# Side-chain swaps in a minibinder against Hcp

The target is the type VI secretion system tube protein Hcp, from Pseudomonadota.

Target sequence: MAFDMLLKIEGIAGESKITGFVDQIDVLAWSWGESNSGSFHTGGGGGAGKVNVQDLSFTKWVDIASPLLLLYCASGQHIPSAILTIRKSGGKVGKDAIPYLIITMKELLVTSVSTGGSGGEDRLTENVTFNFAKVEFKYTPQDATGAAGTAKTFKWNIEANEGDVS

Starting binder sequence: SPDDEMDRIAAEGFEDLRMRGLTLTPEEDSYWLEKDPNSDVSPEEANAVVQAFFAYLARRLAQ

The predicted pose of the binder on its target:
């Protein structure tokens, strides 16, 4: 199953043309929690995980957002929020319009920007990493008719070490 | 049922959470995630465990 992945960064516009997400950032790949303590279903979470909270990493095309991301990384400028929206890629217009998974990050810093090299690619890509203080993880199921079901939300405040993100 | 998919996926990770000093209590439209008061898990370890759990949820839901 293919997904559309769109990132809205407060104060930084991208070039997406997807309806409902115009000027957001098209995300090509993302990962979070790849440390040696990041494998859930193992007993290995005690050692290296004690010293490193892993940044969220994503890959995007080089676009109009790239210079601002570089400036924010170099200056350490704070970003109030960013929202990663994941939905199933369409068949028909309007089908699967409801976001499948929404990850909201708050109080972010851009921690790295790494632009890909050249070669046989028609477009340049770059990898960007975020650090953030608060995260919300929202899943919205679809019922048998395709209508939105009850959303389920997980919240965590990394700085306060608690589930309330008020 | 499709409404139960997140609950099922969360439940599959529940024992790993508890073994790492965290608890997960379902509410009507959210999950209450907190440190187990009987655990000696440090704040740094708790944050790493929550990060790993959210990454697990994201991977399972994307499949």
């Amino acid at each position: 199953m293919a997904f559309d992945m769109l990132l809205k960064i407060e104060g930084i516009a991208g070039e997406s043309k997807i309806t409902g997400f115009v000027d957001q950032i098209d995300v090509l790949a993302w990962s979070w929690g790849e440390s040696n303590s990041g494998s859930f279903h193992t007993g290995g979470g005690g050692g290296a995980g004690k010293v490193n909270v892993q940044d969220l990493s994503f890959t995007k095309w080089v676009d109009i957002a790239s210079p601002l991301l570089l400036l924010y990384c170099a200056s350490g400028q704070h970003i109030p929020s960013a929202i990663l929206t994941i939905r199933k890629s369409g068949g028909k217009v309007g089908k699967d319009a409801i976001p499948y998974l929404i990850i909201t990050m708050k109080e972010l810093l851009v921690t790295s920007v790494s632009t890909g090299g050249s070669g046989g690619e028609d477009r340049l890509t770059e990898n960007v990493t975020f650090n953030f203080a608060k995260v919300e993880f929202k899943y919205t199921p679809q019922d048998a008719t395709g209508a939105a079901g009850t959303a389920k939300t997980f919240k965590w405040n990394i700085e306060a070490n608690e589930g309330d993100v008020s | 049922s499709p409404d139960d998919e997140m609950d099922r996926i969360a439940a599959e990770g529940f024992e790993d959470l508890r073994m790492r000093g965290l608890t997960l209590t379902p509410e009507e439209d959210s999950y209450w995630l907190e440190k187990d008061p009987n655990s000696d898990v440090s704040p740094e370890e708790a944050n790493a465990v929550v990060q790993a759990f959210f990454a697990y949820l994201a991977r399972r839901l994307a499949q």

Every structure and outcome described here is a computed view of the interface, not a laboratory measurement.

## The binder's loop and helices

In terms of predicted binding, D29N+K35P is an improvement over the starting design. The start has no reliable placement on Hcp, whereas this variant settles into one. In the binder's loop, N29 rests on target T150 and forms a backbone hydrogen bond with target T153, while P35 in strand 2 lies against target W156. Either swap could contribute, and both enter the incumbent, the best design so far, on which each new variant is built.

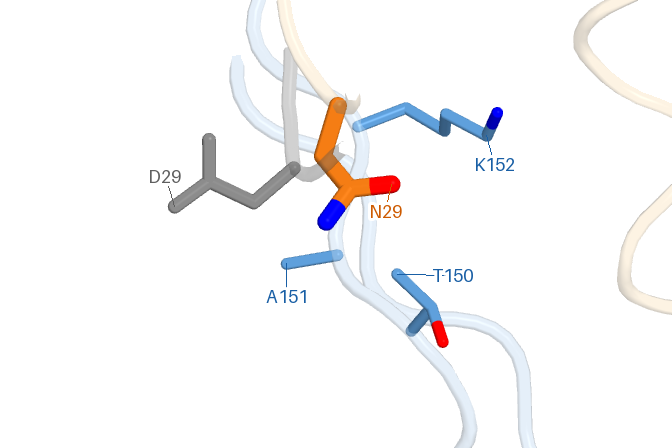
D29N with target T150, A151 and K152, showing the old side chain in gray, the new one in orange and the target residues in blue. Only one of the repeated predictions is pictured each time, with dashes for its possible hydrogen bonds; the text counts only contacts that most of the models share.

Once M19R+Y56F is made, the binder is expected to grip the target more tightly than the incumbent does. Position 19 in helix 1 makes no lasting target contact with either side chain. In helix 2, F56 keeps the tyrosine's contact with target F40 and adds target H41, and binder R20 gains a hydrogen bond to the backbone of target G49. A ring without the hydroxyl may suit this aromatic patch, although the swaps are not tested apart. Both are carried forward.

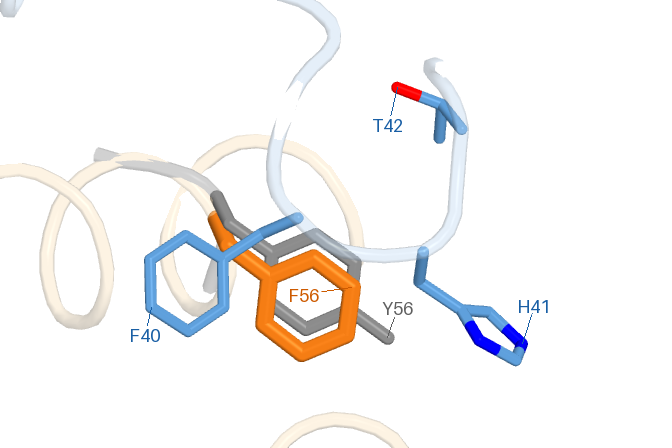
Y56F with target F40, H41 and T42.

What E5V+F54D does to predicted binding is reduce it sharply. In the incumbent, E5 hydrogen-bonds to target Y139, and F54 sits among target W32, V135, F137 and F154. The variant can no longer be placed with confidence. Burying a carboxylate in that hydrophobic pocket is probably costly, but valine also cannot make the glutamate's hydrogen bond, so both swaps may be responsible. Neither is kept.

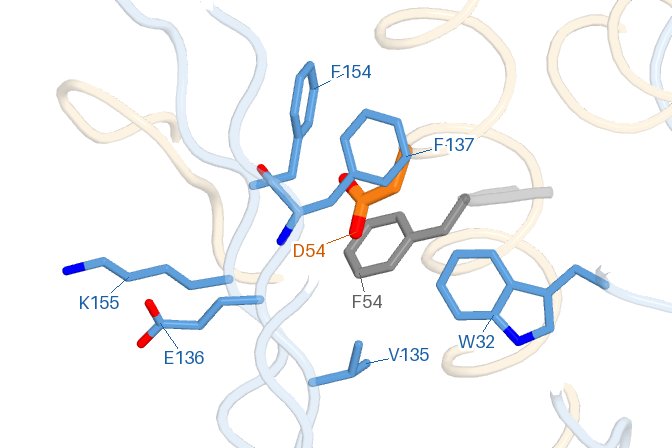
F54D, laid onto the earlier design's pose, with target W32, V135, F137 and F154.

For the reversion N29D, the prediction is a setback. Aspartate only grazes target A151, K152 and T153, giving up the asparagine's packing on target T150 and its backbone bond to T153. The binder shifts, and its D16 and L17 leave target F40. This single swap suggests that the neutral amide suits the loop better than a charge of similar size in this pose, and N29 stays.

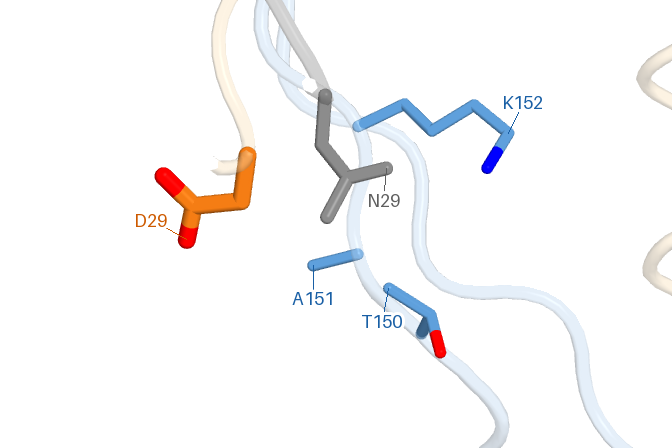
N29D with target T150, A151 and K152.

In terms of modelled binding, A10L+V49R is a large step backward. L10 in helix 1 touches target F154 as alanine does, but R49 in helix 2 loses the valine's contacts with target F40 and V51. The pose moves, separating binder M6 from target F154 and breaking the salt bridge between binder D7 and target K152. A charge on a nonpolar patch, extra bulk at position 10, or both could be the cause. The incumbent stands.

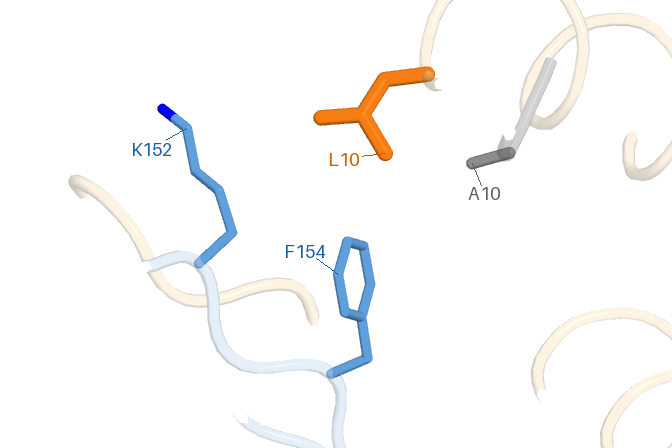
A10L with target K152 and F154.

## The ends of the binder

With P2A+A58T, the binder is predicted to hold the target more tightly than the incumbent does. Position 2 only brushes target P141 before and after. Near the end of helix 2, T58 keeps the alanine's contact with target W30, loses target F137 and adds a hydrogen bond to target W32. Binder N47 and Q51 engage target D55, while binder R20 releases target G49 and V51. A small polar side chain beside the tryptophan plausibly helps, though its effect is not isolated. Both swaps are retained.

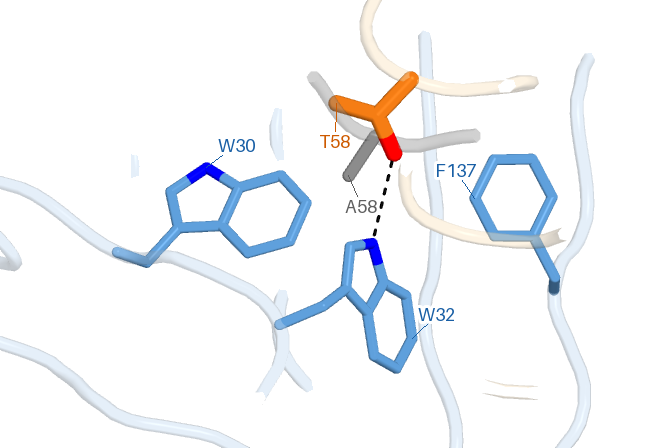
A58T with target W30, W32 and F137.

What A62L does to computed binding is improve it. Alanine, at the tip of helix 2, scarcely reaches target Y100, whereas leucine lies against both I86 and Y100 of the target, probably covering hydrophobic surface that a methyl group cannot. The pose also adjusts: binder M6 gains target P141, and binder F14 gains target F154 and V165, while the bond from binder E5 to target Y139 is lost. This variant becomes the incumbent.

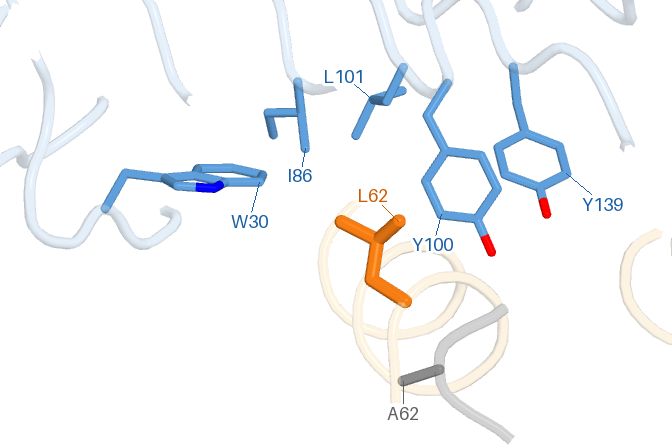
A62L with target W30, I86, Y100, L101 and Y139.

## The strand pairing and helix 1

The predicted result of S30E is a major setback. The loop serine rests on target S166, while glutamate instead forms a salt bridge with target K155. Binder Y31 loses its backbone bond to target V165, binder W32 leaves target E162, and binder N29 pairs with target T153 again. The new charge pair apparently fails to make up for losing the target's C-terminal strand, and S30 is kept.

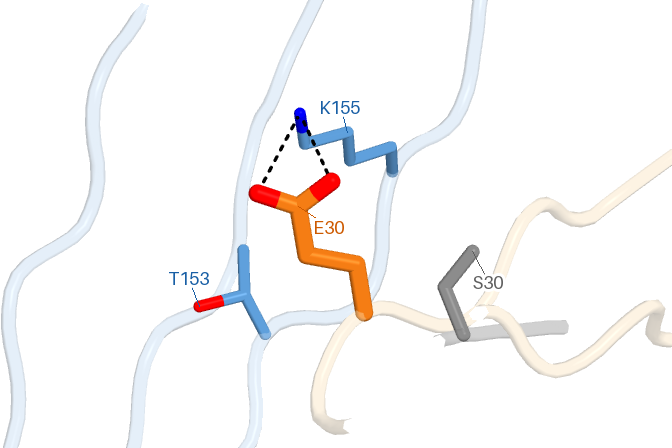
S30E with target T153 and K155, the old binder laid onto the new pose.

For predicted binding, D16E is a long step back from the incumbent. D16 in helix 1 has no persistent target partner, and the longer glutamate reaches target F40. Meanwhile binder Y31 trades its backbone bond with target V165 for one with T153, and binder F14 also leaves V165. The changed strand pairing may outweigh the added contact, though why so mild a swap causes it is unclear. The swap is dropped.

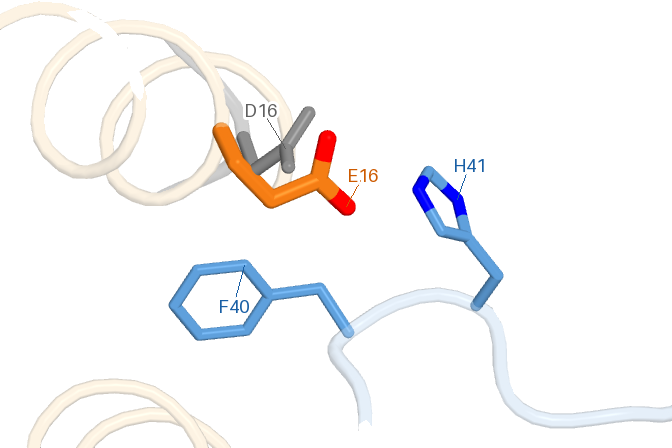
D16E with target F40 and H41.

Once M6A+D16E is made, the binder is expected to grip more loosely than the incumbent does. In helix 1, M6 spans target Y139, P141, K152 and F154, and alanine retains only Y139 and P141. E16 finds no steady partner here, and binder Y31 again moves from target V165 to T153. The predicted loss is smaller than with D16E alone, so it cannot simply be blamed on shortening the methionine. Neither swap is adopted.

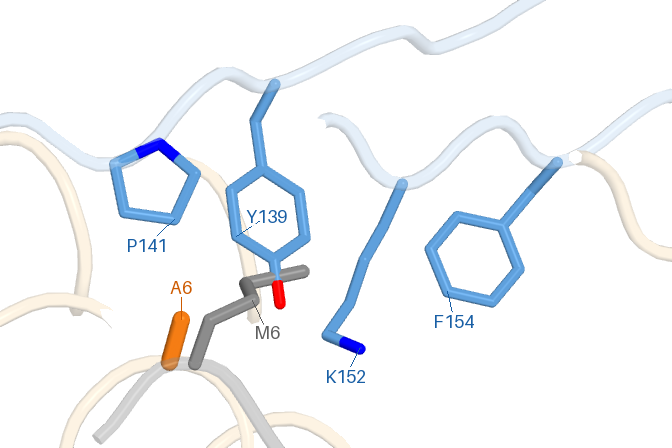
M6A with target Y139, P141, K152 and F154.

The effect of D16E+E34S on modelled binding is to reduce it greatly. E16 meets target F40, while position 34 in strand 2 stays peripheral, with glutamate skimming target W156 and N161 and serine only W156. Binder M6, F14 and S30 lose target P141, V165 and S166, respectively. The result resembles D16E alone, suggesting that the serine offers no rescue, and the incumbent is unchanged.

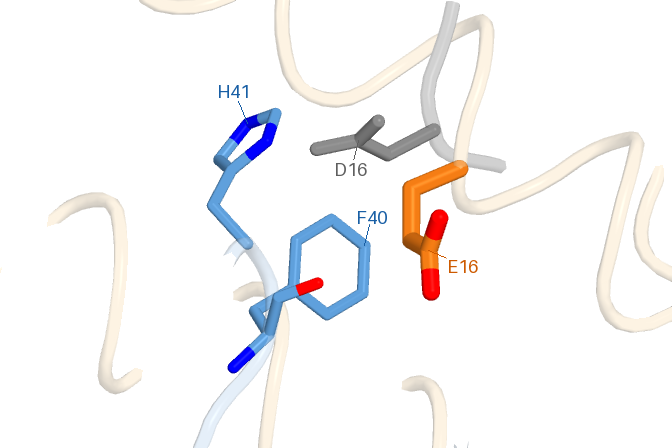
D16E, from the D16E+E34S variant, with target F40 and H41.

## The helical faces and strand 1

The forecast for A46G+A55L is a severe setback. Both sites lie in helix 2. Position 46 stays at the fringe of target W156 and N161, and L55 adds target G33 to the alanine's contact with target W32. However, the binder's F14, S30 and Y31 lose their contacts with target V165 and S166. Glycine may loosen the helix, or leucine may be too bulky for the existing fit. The pair is discarded.

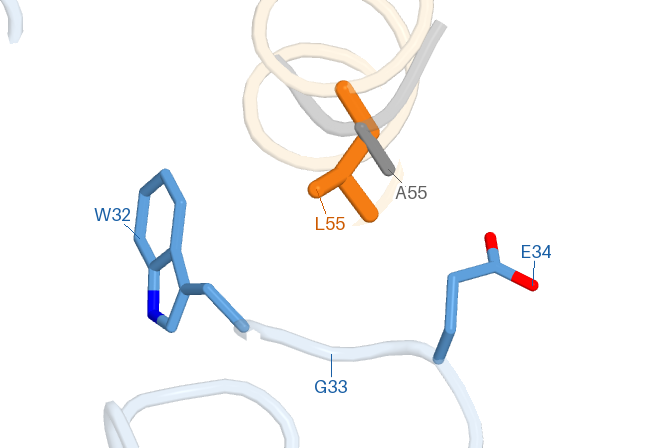
A55L with target W32, G33 and E34.

In terms of computed binding, A48S falls far behind the incumbent. The alanine in helix 2 lightly touches target V51 and V53, whereas serine grazes target E34 in a shifted pose, with binder Y31 paired to target T153 in place of V165. A hydroxyl may be unwelcome near the valines, and serine favors helices less, but such faint contacts do not explain the size of the loss. A48 stays.

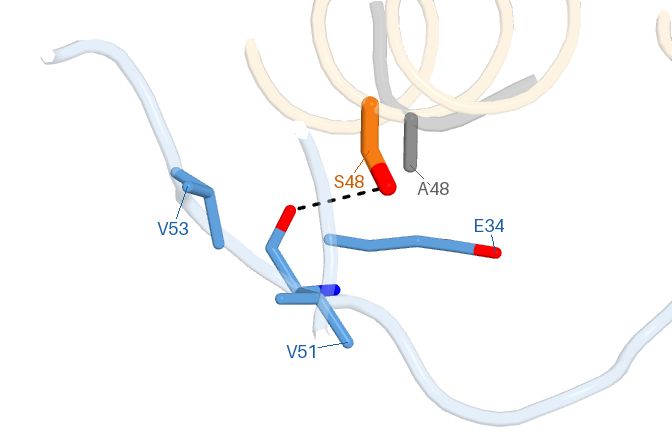
A48S with target E34, V51 and V53.

With F14L+D16E, the binder is predicted to hold the target much more loosely. The ring of F14 in helix 1 bridges target F154 and V165, and leucine keeps hold of neither. E16 meets target F40, and the binder's strand 2 moves to target T153. Leucine probably lacks the ring's reach, but D16E alone also fares far worse, so the cost of F14L remains uncertain. Both swaps are set aside.

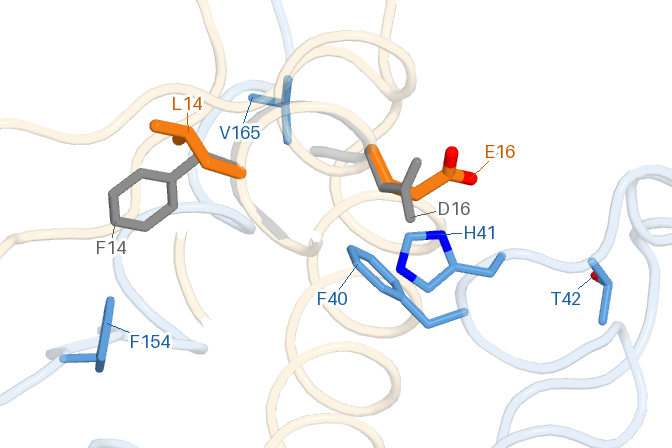
D16E and F14L with target F40, H41, T42, F154 and V165.

What D3E+A52F does to predicted binding is weaken it greatly. Near the start of helix 1, D3 lies on target G149 and hydrogen-bonds to the backbone of target T150, while E3 touches target P141 instead. In helix 2, A52 fits against target S37, but the much larger F52 only skims target G33. The pose shifts, and contacts with target V165 and S166 are lost. Either site may need a short side chain, and neither swap is kept.

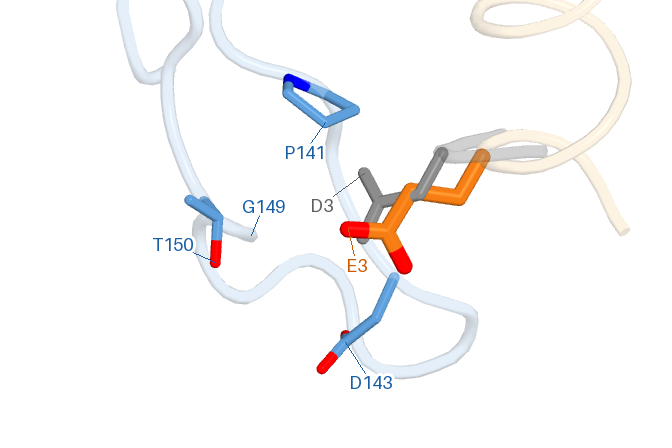
D3E with target P141, D143, G149 and T150, the old binder laid onto the new pose.

For A48L+F53L, the computed outcome is a large setback. Despite its added bulk, L48 makes only glancing contact with target N52 and V53. Further along helix 2, L53 loses the phenylalanine's contact with target F154, and the binder shifts. Lost aromatic packing is a plausible cause, although position 48 may contribute, given that serine there also fares poorly. The incumbent is retained.

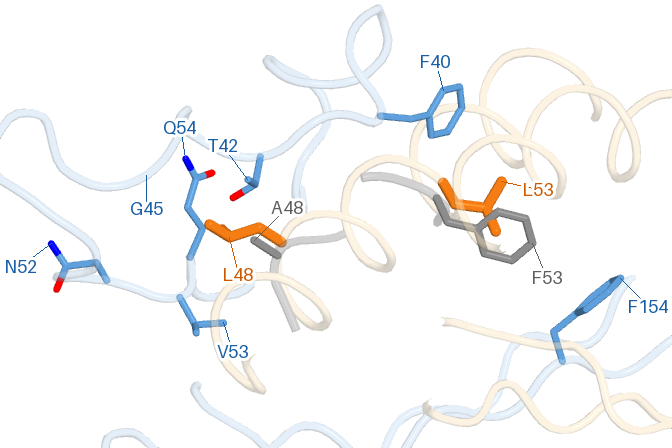
A48L and F53L with target residues including F40, N52, V53 and F154.

In terms of expected binding, L22R+A52E is a major step backward. In the incumbent, L22 in strand 1 lies against target W156 and A52 against target S37, but the variant has no dependable placement at all. Each swap puts a longer, charged side chain where a nonpolar one meets the target, which probably hinders close packing. Their effects cannot be separated, and neither goes forward.

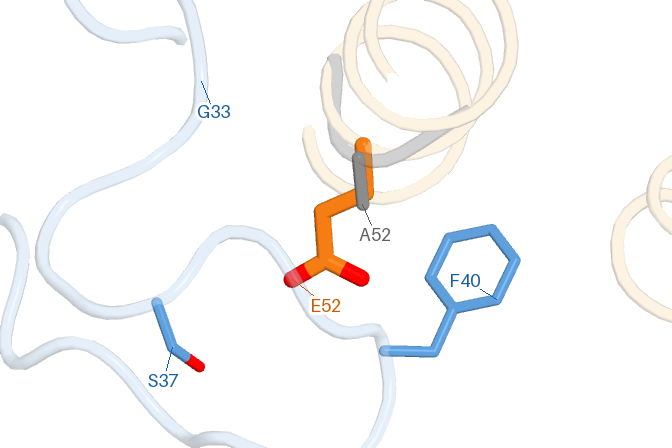
A52E with target G33, S37 and F40.

Once M6E is made, the modelled grip is far looser than the incumbent's. Of the methionine's target partners Y139, P141, K152 and F154, glutamate keeps only P141, and it forms no salt bridge with the lysine. The pose shifts, and binder D3 loses its bond to target T150. Since alanine here also loses K152 and F154, the site appears to favor a side chain that is both long and nonpolar. M6 stays.

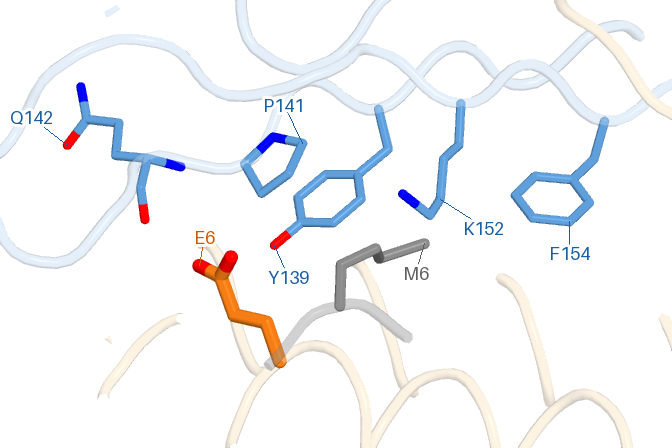
M6E with target Y139, P141, Q142, K152 and F154.

## The whole interface

The best design overall is the A62L variant, which carries P2A+M19R+D29N+K35P+Y56F+A58T+A62L. It is predicted to bind far better than the start, and its interface is modelled with confidence.

Final binder sequence: SADDEMDRIAAEGFEDLRRRGLTLTPEENSYWLEPDPNSDVSPEEANAVVQAFFAFLTRRLLQ

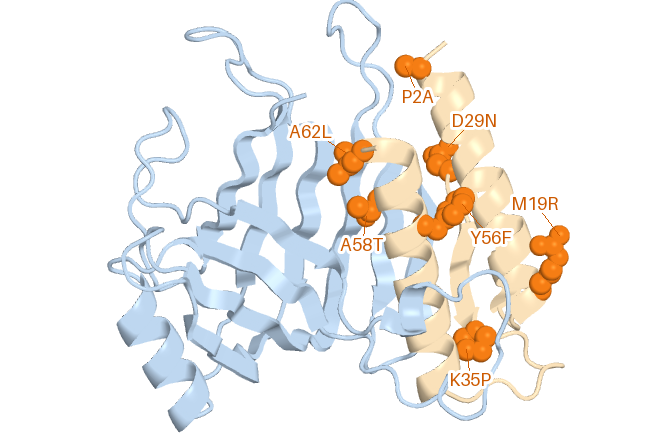
The final complex, with the target in pale blue, the binder in pale orange and the side chains that differ from the start as orange spheres.

The predictions favor a binder that covers Hcp's aromatic surface with large nonpolar side chains. Binder F54 is central, lying among target W32, V135, F137, F154 and W156. The binder's M6, F14, F53 and L57 also converge on target F154, and its L22, L33 and V50 cover target W156. Leucine at binder position 62 extends this surface to target I86 and Y100, a predicted gain traceable to a single swap.

Around this core, the favored polar contacts are specific. Binder D3 bonds to the backbone of target T150, D7 pairs with target K152, N47 bonds to target W156, I158 and N161, and T58 bonds to target W32. In the binder's loop, neutral N29 and S30 each fare better than the acidic alternative tried.

The predictions also favor backbone pairing of binder Y31 and L33 with target V165 and G163. Every variant of the best design that retains a pose loses the contact between binder position 14 and target V165, and gains backbone pairing at target T153. That pairing also appears in the first improvement, so it seems a less favorable alternative and not harmful in itself.

The changes to avoid, by these predictions, are a charge at binder position 6 and, on the evidence of paired swaps, at 22, 49, 52 and 54. Aspartate is preferred to glutamate at 16 and alanine to serine at 48, and alanine is more tentatively favored at 46, 52 and 55. A new local contact, even a salt bridge, is not expected to help if the surrounding packing and strand pairing are lost with it.